Client: The target is an SprT-like domain-containing protein from Arcanobacterium. Its site combines a strand and loops toward the C-terminus with a basic loop and a histidine-bearing helix from earlier in the chain.

Target sequence: MNLDDAYRMGRRLMDQHGLAEWTLEFDRAKRRAGATHFAHTKITLSRALTEACPETTVRDTILHEIAHAIVGPRHGHDDVWRRTCVKIGGTGAARLEGAPQIPGAWVGKCPAGHEIQRHRRPTRPMSCATCQPKRFSAEHQFVWRRRLGAADQA

The starting design, a 64-residue minibinder: MEDFYGTQAFENLMEWAEEEADDKDIIIEIFLTEDGIVVDFYVLGDSTPFAMYFSEEEFEKKFQ

A model of the two together, with the target as the first chain:
């Protein structure tokens, strides 16, 4: 889809759904079609994926992100998000090819007990942003351990 | 501020962060702070968010 056309369509849909003060931007994401950024009150679309996709796909991506903005940051691809997405004219599909969640080879645990998983060994220190948002915190660093039987992850 | 976000170094950092995330659902936000550059990674409604840090010196050395 032409990017100027995608911008005009996205801006119209955002205005229709109460996001007039939100910005719409293109980013360089290669695997993520769109994202909803609550900290910056913006929706981003992948420039590359938007150019490669037909209007119907791009429209559904925009409505997917608008649904996230409407329901708030505590909703992933749950029933609240899905119902809202369908209500505003989206498909409500989080994934057309439903991949099972594959456990990460690496488990990180912060001192407060929050856990994350990664498929690859982290290359840098990571801190828990639940404990300390918007800043790196040496006090809240994850300690990483390899999950048993995950030796085939590079 | 605008100089940071408009630089090739910033774009290189964003590309590095996309590869580091290796997750289609992860959102990346980059902050220039007094102490250096912070990269936040999170997923809406799921998993614990995390942050990485680069000093200005590390950032210039790695992403220039």
């Amino acid at each position: 889809m032409n990017l100027d056309d995608a911008y005009r369509m996205g801006r119209r849909l955002m205005d229709q759904h109460g996001l007039a003060e939100w910005t719409l931007e293109f980013d360089r994401a290669k695997r993520r079609a769109g994202a909803t950024h609550f900290a910056h009150t913006k929706i981003t679309l992948s420039r590359a994926l938007t150019e490669a996709c037909p209007e119907t796909t791009v429209r559904d991506t925009i409505l997917h992100e608008i649904a996230h903005a409407i329901v708030g940051p505590r909703h992933g691809h749950d029933d609240v998000w899905r119902r809202t997405c369908v209500k505003i004219g989206g498909t409500g599909a989080a994934r057309l090819e439903g991949a099972p969640q594959i456990p990460g080879a690496w488990v990180g645990k912060c001192p407060a007990g929050h856990e994350i998983q990664r498929h690859r060994r982290p290359t840098r220190p990571m801190s828990c942003a639940t404990c300390q948002p918007k800043r790196f915190s040496a006090e809240h660093q994850f300690v990483w351990r390899r999950r048993l039987g995950a030796a085939d992850q590079a | 501020m605008e100089d940071f976000y408009g630089t090739q170094a910033f774009e290189n950092l964003m590309e590095w962060a996309e590869e580091e995330a290796d997750d289609k659902d992860i959102i990346i936000e980059i902050f220039l702070t007094e102490d250096g550059i912070v990269v936040d990674f999170y997923v809406l409604g799921d998993s614990t968010p995390f942050a990485m840090y680069f000093s200005e010196e590390e950032f210039e050395k790695k992403f220039q």

Consultant: Every structure and effect we discuss is a prediction, and none rests on a binding measurement. Each round is compared with the parent, meaning the best design so far. The model cannot place the starting design on the target with confidence.

Client: What does E11D/D22Y/F50Y/A51V do in round one?

Consultant: Predicted affinity falls. The replacements span the binder's second helix, a loop and its third strand. Neither version has a reliable placement, so contacts cannot explain the loss.

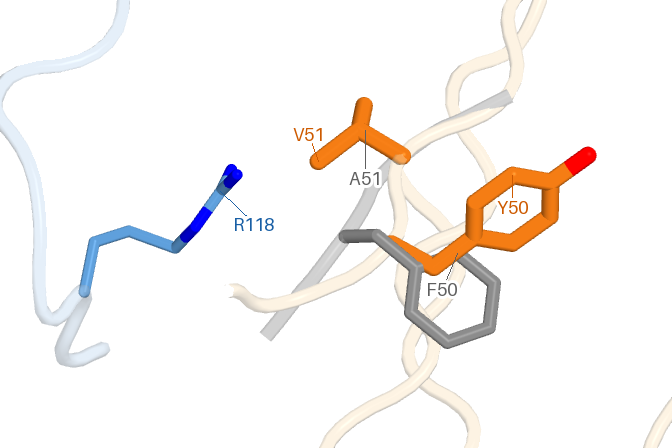
F50Y/A51V near target Arg118, with the old binder laid onto the new pose; old side chains are gray, new ones orange and target residues blue. Dashes in these pictures mark polar contacts in a single prediction; the discussion ignores those that don't recur across predictions.

Client: And E19H/P49K/F50S/E58N?

Consultant: This is expected to be a weaker binder. It gives up two helix acids, a rigid loop proline and a third-strand aromatic ring, but the docking remains uncertain and none can be singled out.

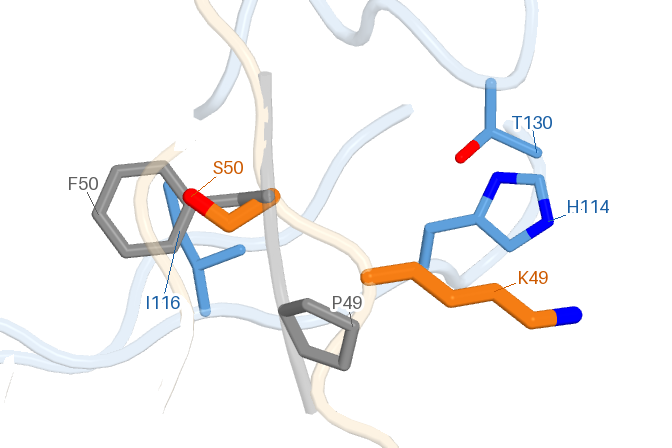
P49K/F50S near target His114, Ile116 and Thr130, with the old binder laid onto the new pose.

Client: How does W16G/L44V/F54Y fare?

Consultant: It is less likely to bind, by the model. Glycine could destabilize the binder's second helix, but there are no trustworthy contacts, and the loop and strand replacements may also contribute.

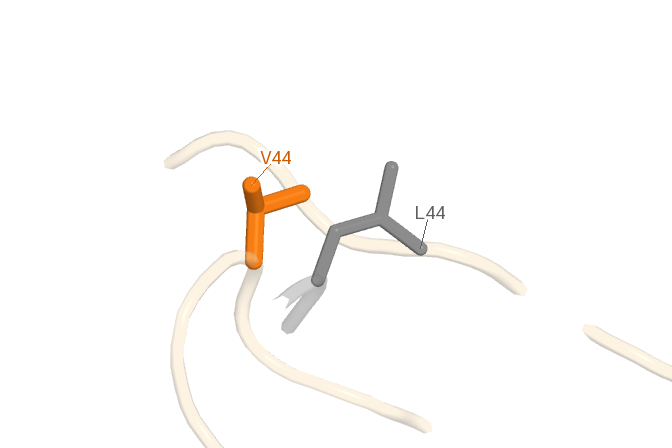
L44V, with the old binder laid onto the new pose and no target residue close enough to draw.

Client: What about M52E alone?

Consultant: It is expected to hurt. A hydrophobic side chain in the binder's third strand becomes charged, again with no dependable interface to interpret. The starting design remains the parent.

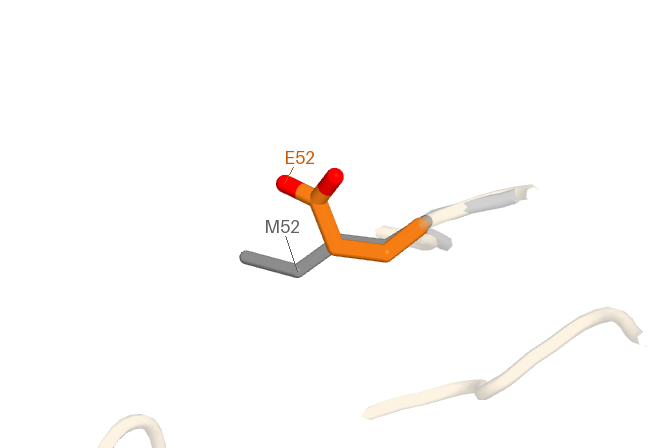
M52E, with the old binder laid onto the new pose and no target residue within drawing range.

Client: What happens with T48S/A51S/Y53F?

Consultant: Predicted affinity rises, and this becomes the parent. A defined interface appears. Binder Ser48, in a loop, and Ser51, in the third strand, form backbone-to-backbone hydrogen bonds with target Glu115 and Ser127, respectively. Binder Phe53 bonds through its backbone to target Arg124 and rests against target Phe136. Losing the tyrosine hydroxyl may suit that aromatic neighbor, though the replacements arrive together and share the credit.

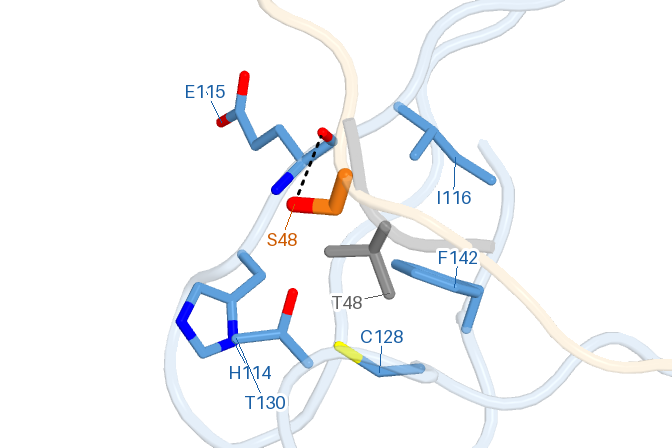
T48S among target His114, Glu115, Ile116, Cys128, Thr130 and Phe142.

Client: What does F50L do?

Consultant: Predicted affinity falls sharply. Binder Phe50, in the third strand, nestles against target Ile116, Met126 and Phe142; with leucine, the model loses confidence in the complex. Leucine is also hydrophobic, so this patch probably needs the ring's size or flat shape.

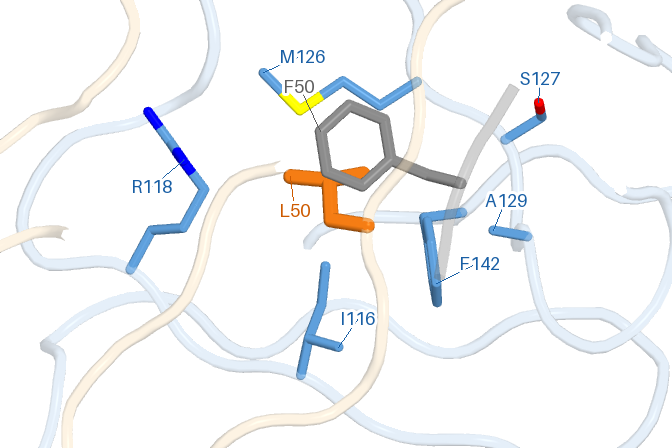
F50L among target Ile116, Arg118, Met126, Ser127, Ala129 and Phe142.

Client: And S51A?

Consultant: This reversal is expected to hurt greatly. Binder Ser51 pairs with the backbone of target Ser127, while the alanine version has no reliable placement. Alanine has the same backbone groups, so that bond alone does not explain the loss.

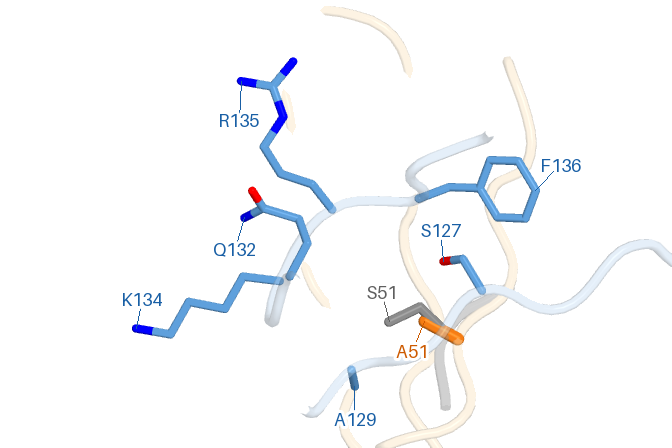
S51A laid onto the parent's pose, near target Ser127, Ala129, Gln132, Lys134, Arg135 and Phe136.

Client: How about L44N?

Consultant: The variant is much less likely to bind, by the model. The backbone of binder Leu44 bonds to target Arg95, and with asparagine the docking becomes uncertain. A polar side chain might change how this loop sits, but the backbone contact offers no direct explanation.

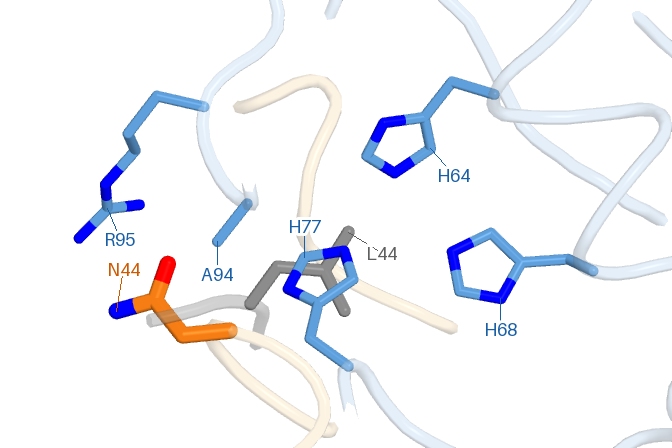
L44N laid onto the parent's pose, near target His64, His68, His77, Ala94 and Arg95.

Client: What comes of D22E?

Consultant: A much weaker binder is expected. Binder Asp22, in a loop, lies against target Arg31 and His119 and forms salt bridges with target Arg31 and Arg120. Glutamate keeps the charge, yet no convincing complex remains, suggesting that its extra length fits poorly here.

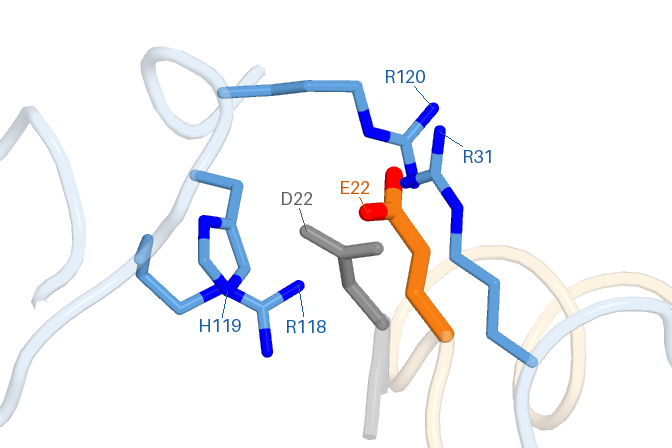
D22E laid onto the parent's pose, near target Arg31, Arg118, His119 and Arg120.

Client: And E11K/W16V/I26L/L44P?

Consultant: Predicted affinity falls steeply, and the placement becomes unreliable. In the parent's second helix, Glu11 grazes target His40 and Trp16 leans on target Arg124. In its loops, Ile26 has no lasting contact and Leu44 bonds to target Arg95. Losing tryptophan's broad face against arginine is a plausible cause, but it is not isolated.

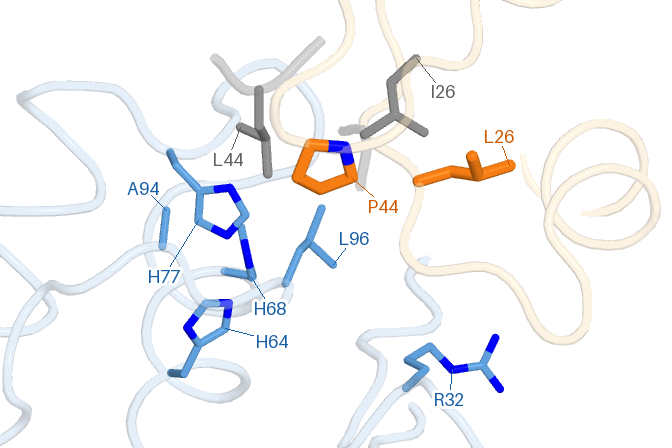
I26L/L44P with target Arg32, His64, His68, His77, Ala94 and Leu96.

Client: What about E20V/K24Q/I27S?

Consultant: Together they are expected to hurt badly. Binder Glu20, in the second helix, bonds through its backbone to target Arg118, and binder Lys24, in a loop, lies along target Arg31. Ile27, in the binder's first strand, has no persistent target partner. The variant cannot be placed confidently, which could reflect lost contacts or a disturbed fold.

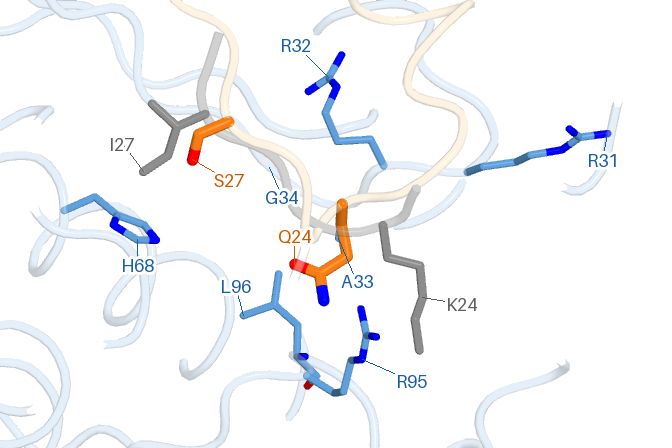
K24Q/I27S laid onto the parent's pose, near target Arg31, Arg32, His68 and Arg95.

Client: How does D40L fare?

Consultant: It is expected to help, and it is carried forward. Asp40, in the binder's second strand, bonds to the backbone of target Lys134, whereas leucine only brushes target Ala129 and Pro133. The binder shifts: its Glu11 meets target Arg28, and its Glu29 meets target His37 and bonds to the backbone of target Phe38. The gain may owe more to this repositioning than to leucine's own contacts.

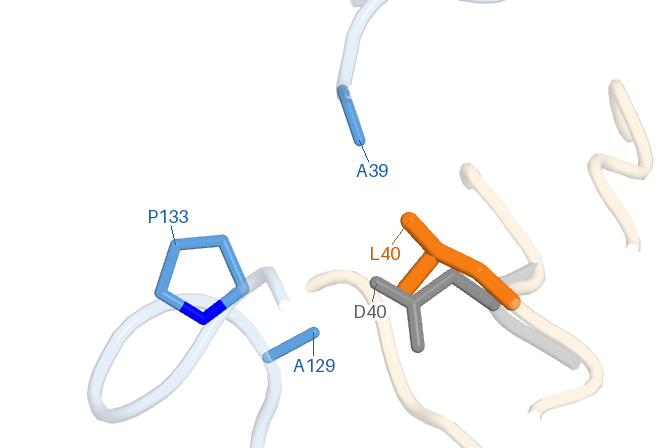
D40L near target Ala39, Ala129 and Pro133, with the old binder laid onto the new pose.

Client: What does E11L/I26T/V38Q/F54L do?

Consultant: Predicted affinity is about level, so the parent stays. Binder position 11 loses its contacts, including a salt bridge with target Arg32, and position 26 loses a faint touch on target Arg118. Binder Leu54 meets target Arg124 more lightly than phenylalanine does. However, Gln38, in the binder's second strand, lies against target Arg135 and bonds to the backbone of target Phe136, both of which valine only skims. The binder also moves, and gains and losses seem to cancel.

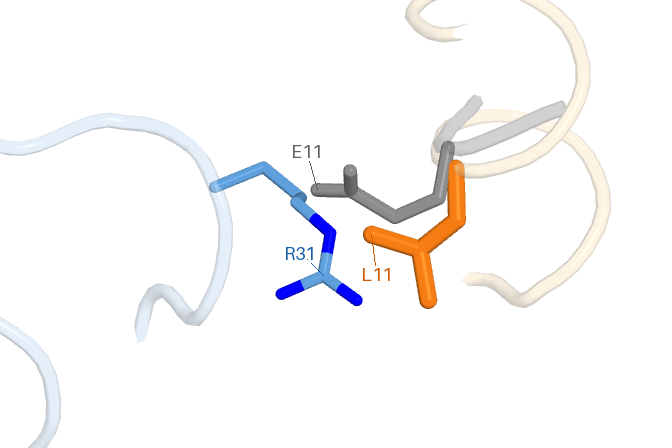
E11L near target Arg31, with the old binder laid onto the new pose.

Client: And E19D/D23V/F31L/S51A?

Consultant: Little changes in predicted binding, and the parent is retained. Binder position 19 keeps its backbone bond to target Arg120, position 23 stays unengaged, and position 31 keeps target Lys134 but loses target His40. The binder shifts, trading contacts elsewhere. Its Ala51 preserves the pairing with target Ser127, so despite round seven, serine is not required in every setting.

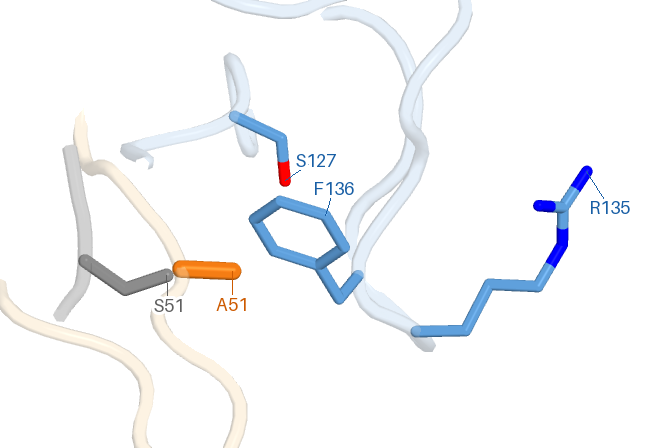
S51A beside target Ser127, Arg135 and Phe136.

Client: What happens with S47D?

Consultant: The variant is about as likely to bind, by the model, and is not kept. Binder Ser47, in a loop, skims target Glu115 and Ile116. Aspartate sits more firmly against Ile116 and bonds to the backbone of target Gln117. The cost of drawing a charge out of water may offset those contacts.

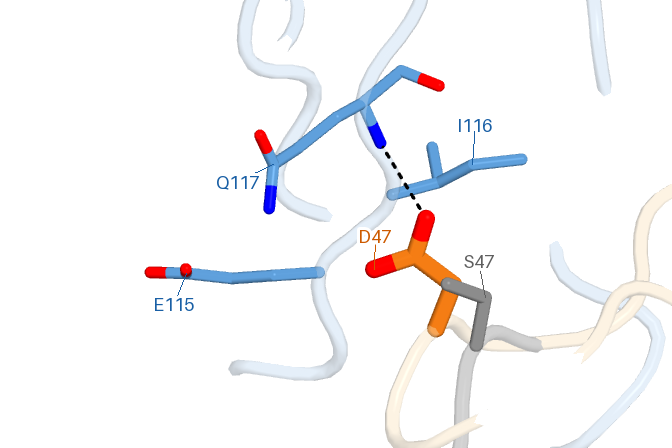
S47D beside target Glu115, Ile116 and Gln117.

Client: How about Y5Q/E20Y/M52Y/E58Y?

Consultant: This is expected to be a far weaker binder, with no dependable docking. In the parent, Met52 rests on target Arg124 and Met126, and third-helix Glu58 forms a salt bridge with that arginine. Binder Glu20 bonds through its backbone to target Arg118 and Arg120, while first-helix Tyr5 grazes target Lys42. The new tyrosines may crowd the interface while removing acids that suit its positive charge, but the blame cannot be divided.

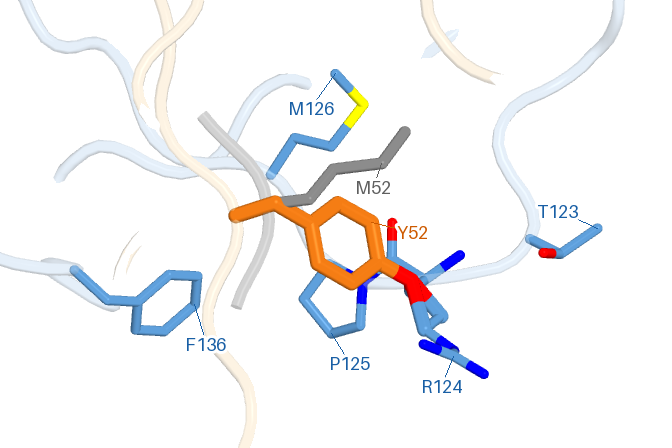
M52Y among target Thr123, Arg124, Pro125, Met126 and Phe136.

Client: What comes of A21L?

Consultant: The design is more likely to bind, by the model, and becomes the parent. Ala21, in the binder's second helix, bonds through its backbone to target Arg118; leucine instead lightly touches target Arg118 and Met126. Binder Asp46 gains contact with target Ile116 and a salt bridge with Arg118, and binder Glu20 reaches the backbone of target Thr123. Some bonds disappear, including that between binder Ser48 and target Glu115. The larger side chain may help by resettling its neighbors.

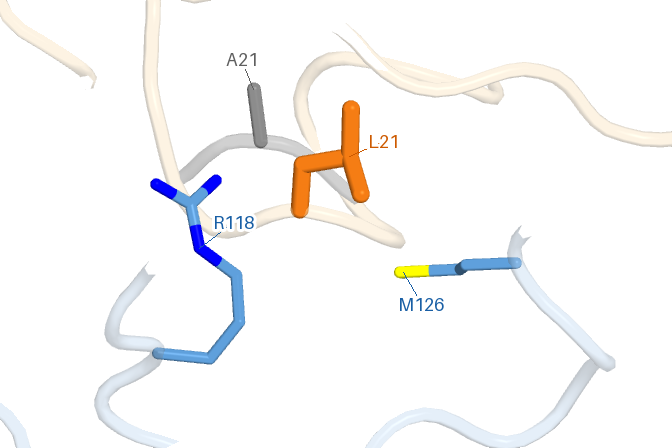
A21L beside target Arg118 and Met126.

Client: And E11K/D23A/F31K/L44P?

Consultant: Predicted affinity rises, and all four are kept. The binder shifts again. Its Leu44 lies against target Phe38 and Pro73 in the parent, whereas Pro44 bonds through its backbone to target Arg31. Binder Ala23 gains a light touch on target Arg32. In the binder's first strand, Lys31 only grazes target Lys134, where Phe31 rests on both it and target His40. Binder position 11 has no lasting contact in either version.

Proline may stiffen the loop usefully, but the contacts do not clearly explain the gain. E11K and L44P also appear in round ten's steep predicted loss, so the parent or the accompanying replacements evidently matter.

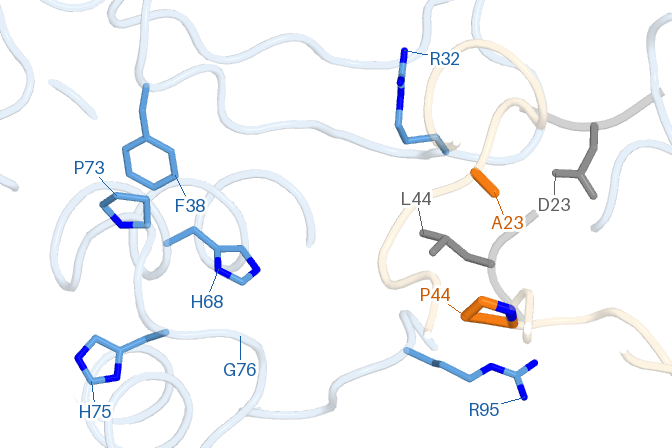
D23A/L44P with target Arg32, Phe38, His68, Pro73, His75, Gly76 and Arg95.

Client: Which design is best overall?

Consultant: The one from round eighteen, which is expected to be a far stronger binder than the start and has a confidently modelled interface. It carries E11K/A21L/D23A/F31K/D40L/L44P/T48S/A51S/Y53F.

Its sequence: MEDFYGTQAFKNLMEWAEEELDAKDIIIEIKLTEDGIVVLFYVPGDSSPFSMFFSEEEFEKKFQ

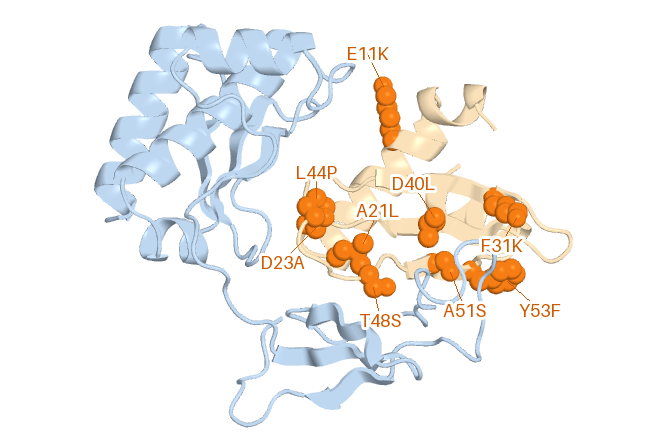
The whole final complex, with the target pale blue, the binder pale orange and side chains that differ from the start as orange spheres.

Client: So what does this target want from a binder?

Consultant: The predictions favor a binder strand and its preceding loop running along the target from Arg124 to Thr130. The backbones of binder Pro49, Ser51 and Phe53 bond to target Ala129, Ser127 and Arg124, respectively. Hydrophobic side chains flank that pairing. The best supported is binder Phe50, against target Ile116, Met126 and Phe142, with binder Met52 on target Met126 and binder Phe53 on target Phe136. Target Arg124 is surrounded by the binder's Trp16, Met52 and Phe54 and paired with its Glu58, suggesting a preference for broad nonpolar surfaces with an acid nearby.

In the binder's loops, the predictions favor complementary charges: Asp46 for target Arg31 and Arg118, and Lys24 for target Glu65. They also favor the short aspartate at binder position 22, which ends up against target Ala29 and bonded to the backbone of target Lys30. Leucines at binder positions 21 and 40 are each expected to help, despite their light contacts.

The model argues against leucine at binder position 50, glutamate at 22 and asparagine at 44, and less directly against replacing binder Trp16 or Met52. Serine is the safer choice at 51, since alanine there, like proline at 44, fares differently from one design to another and needs judging in context.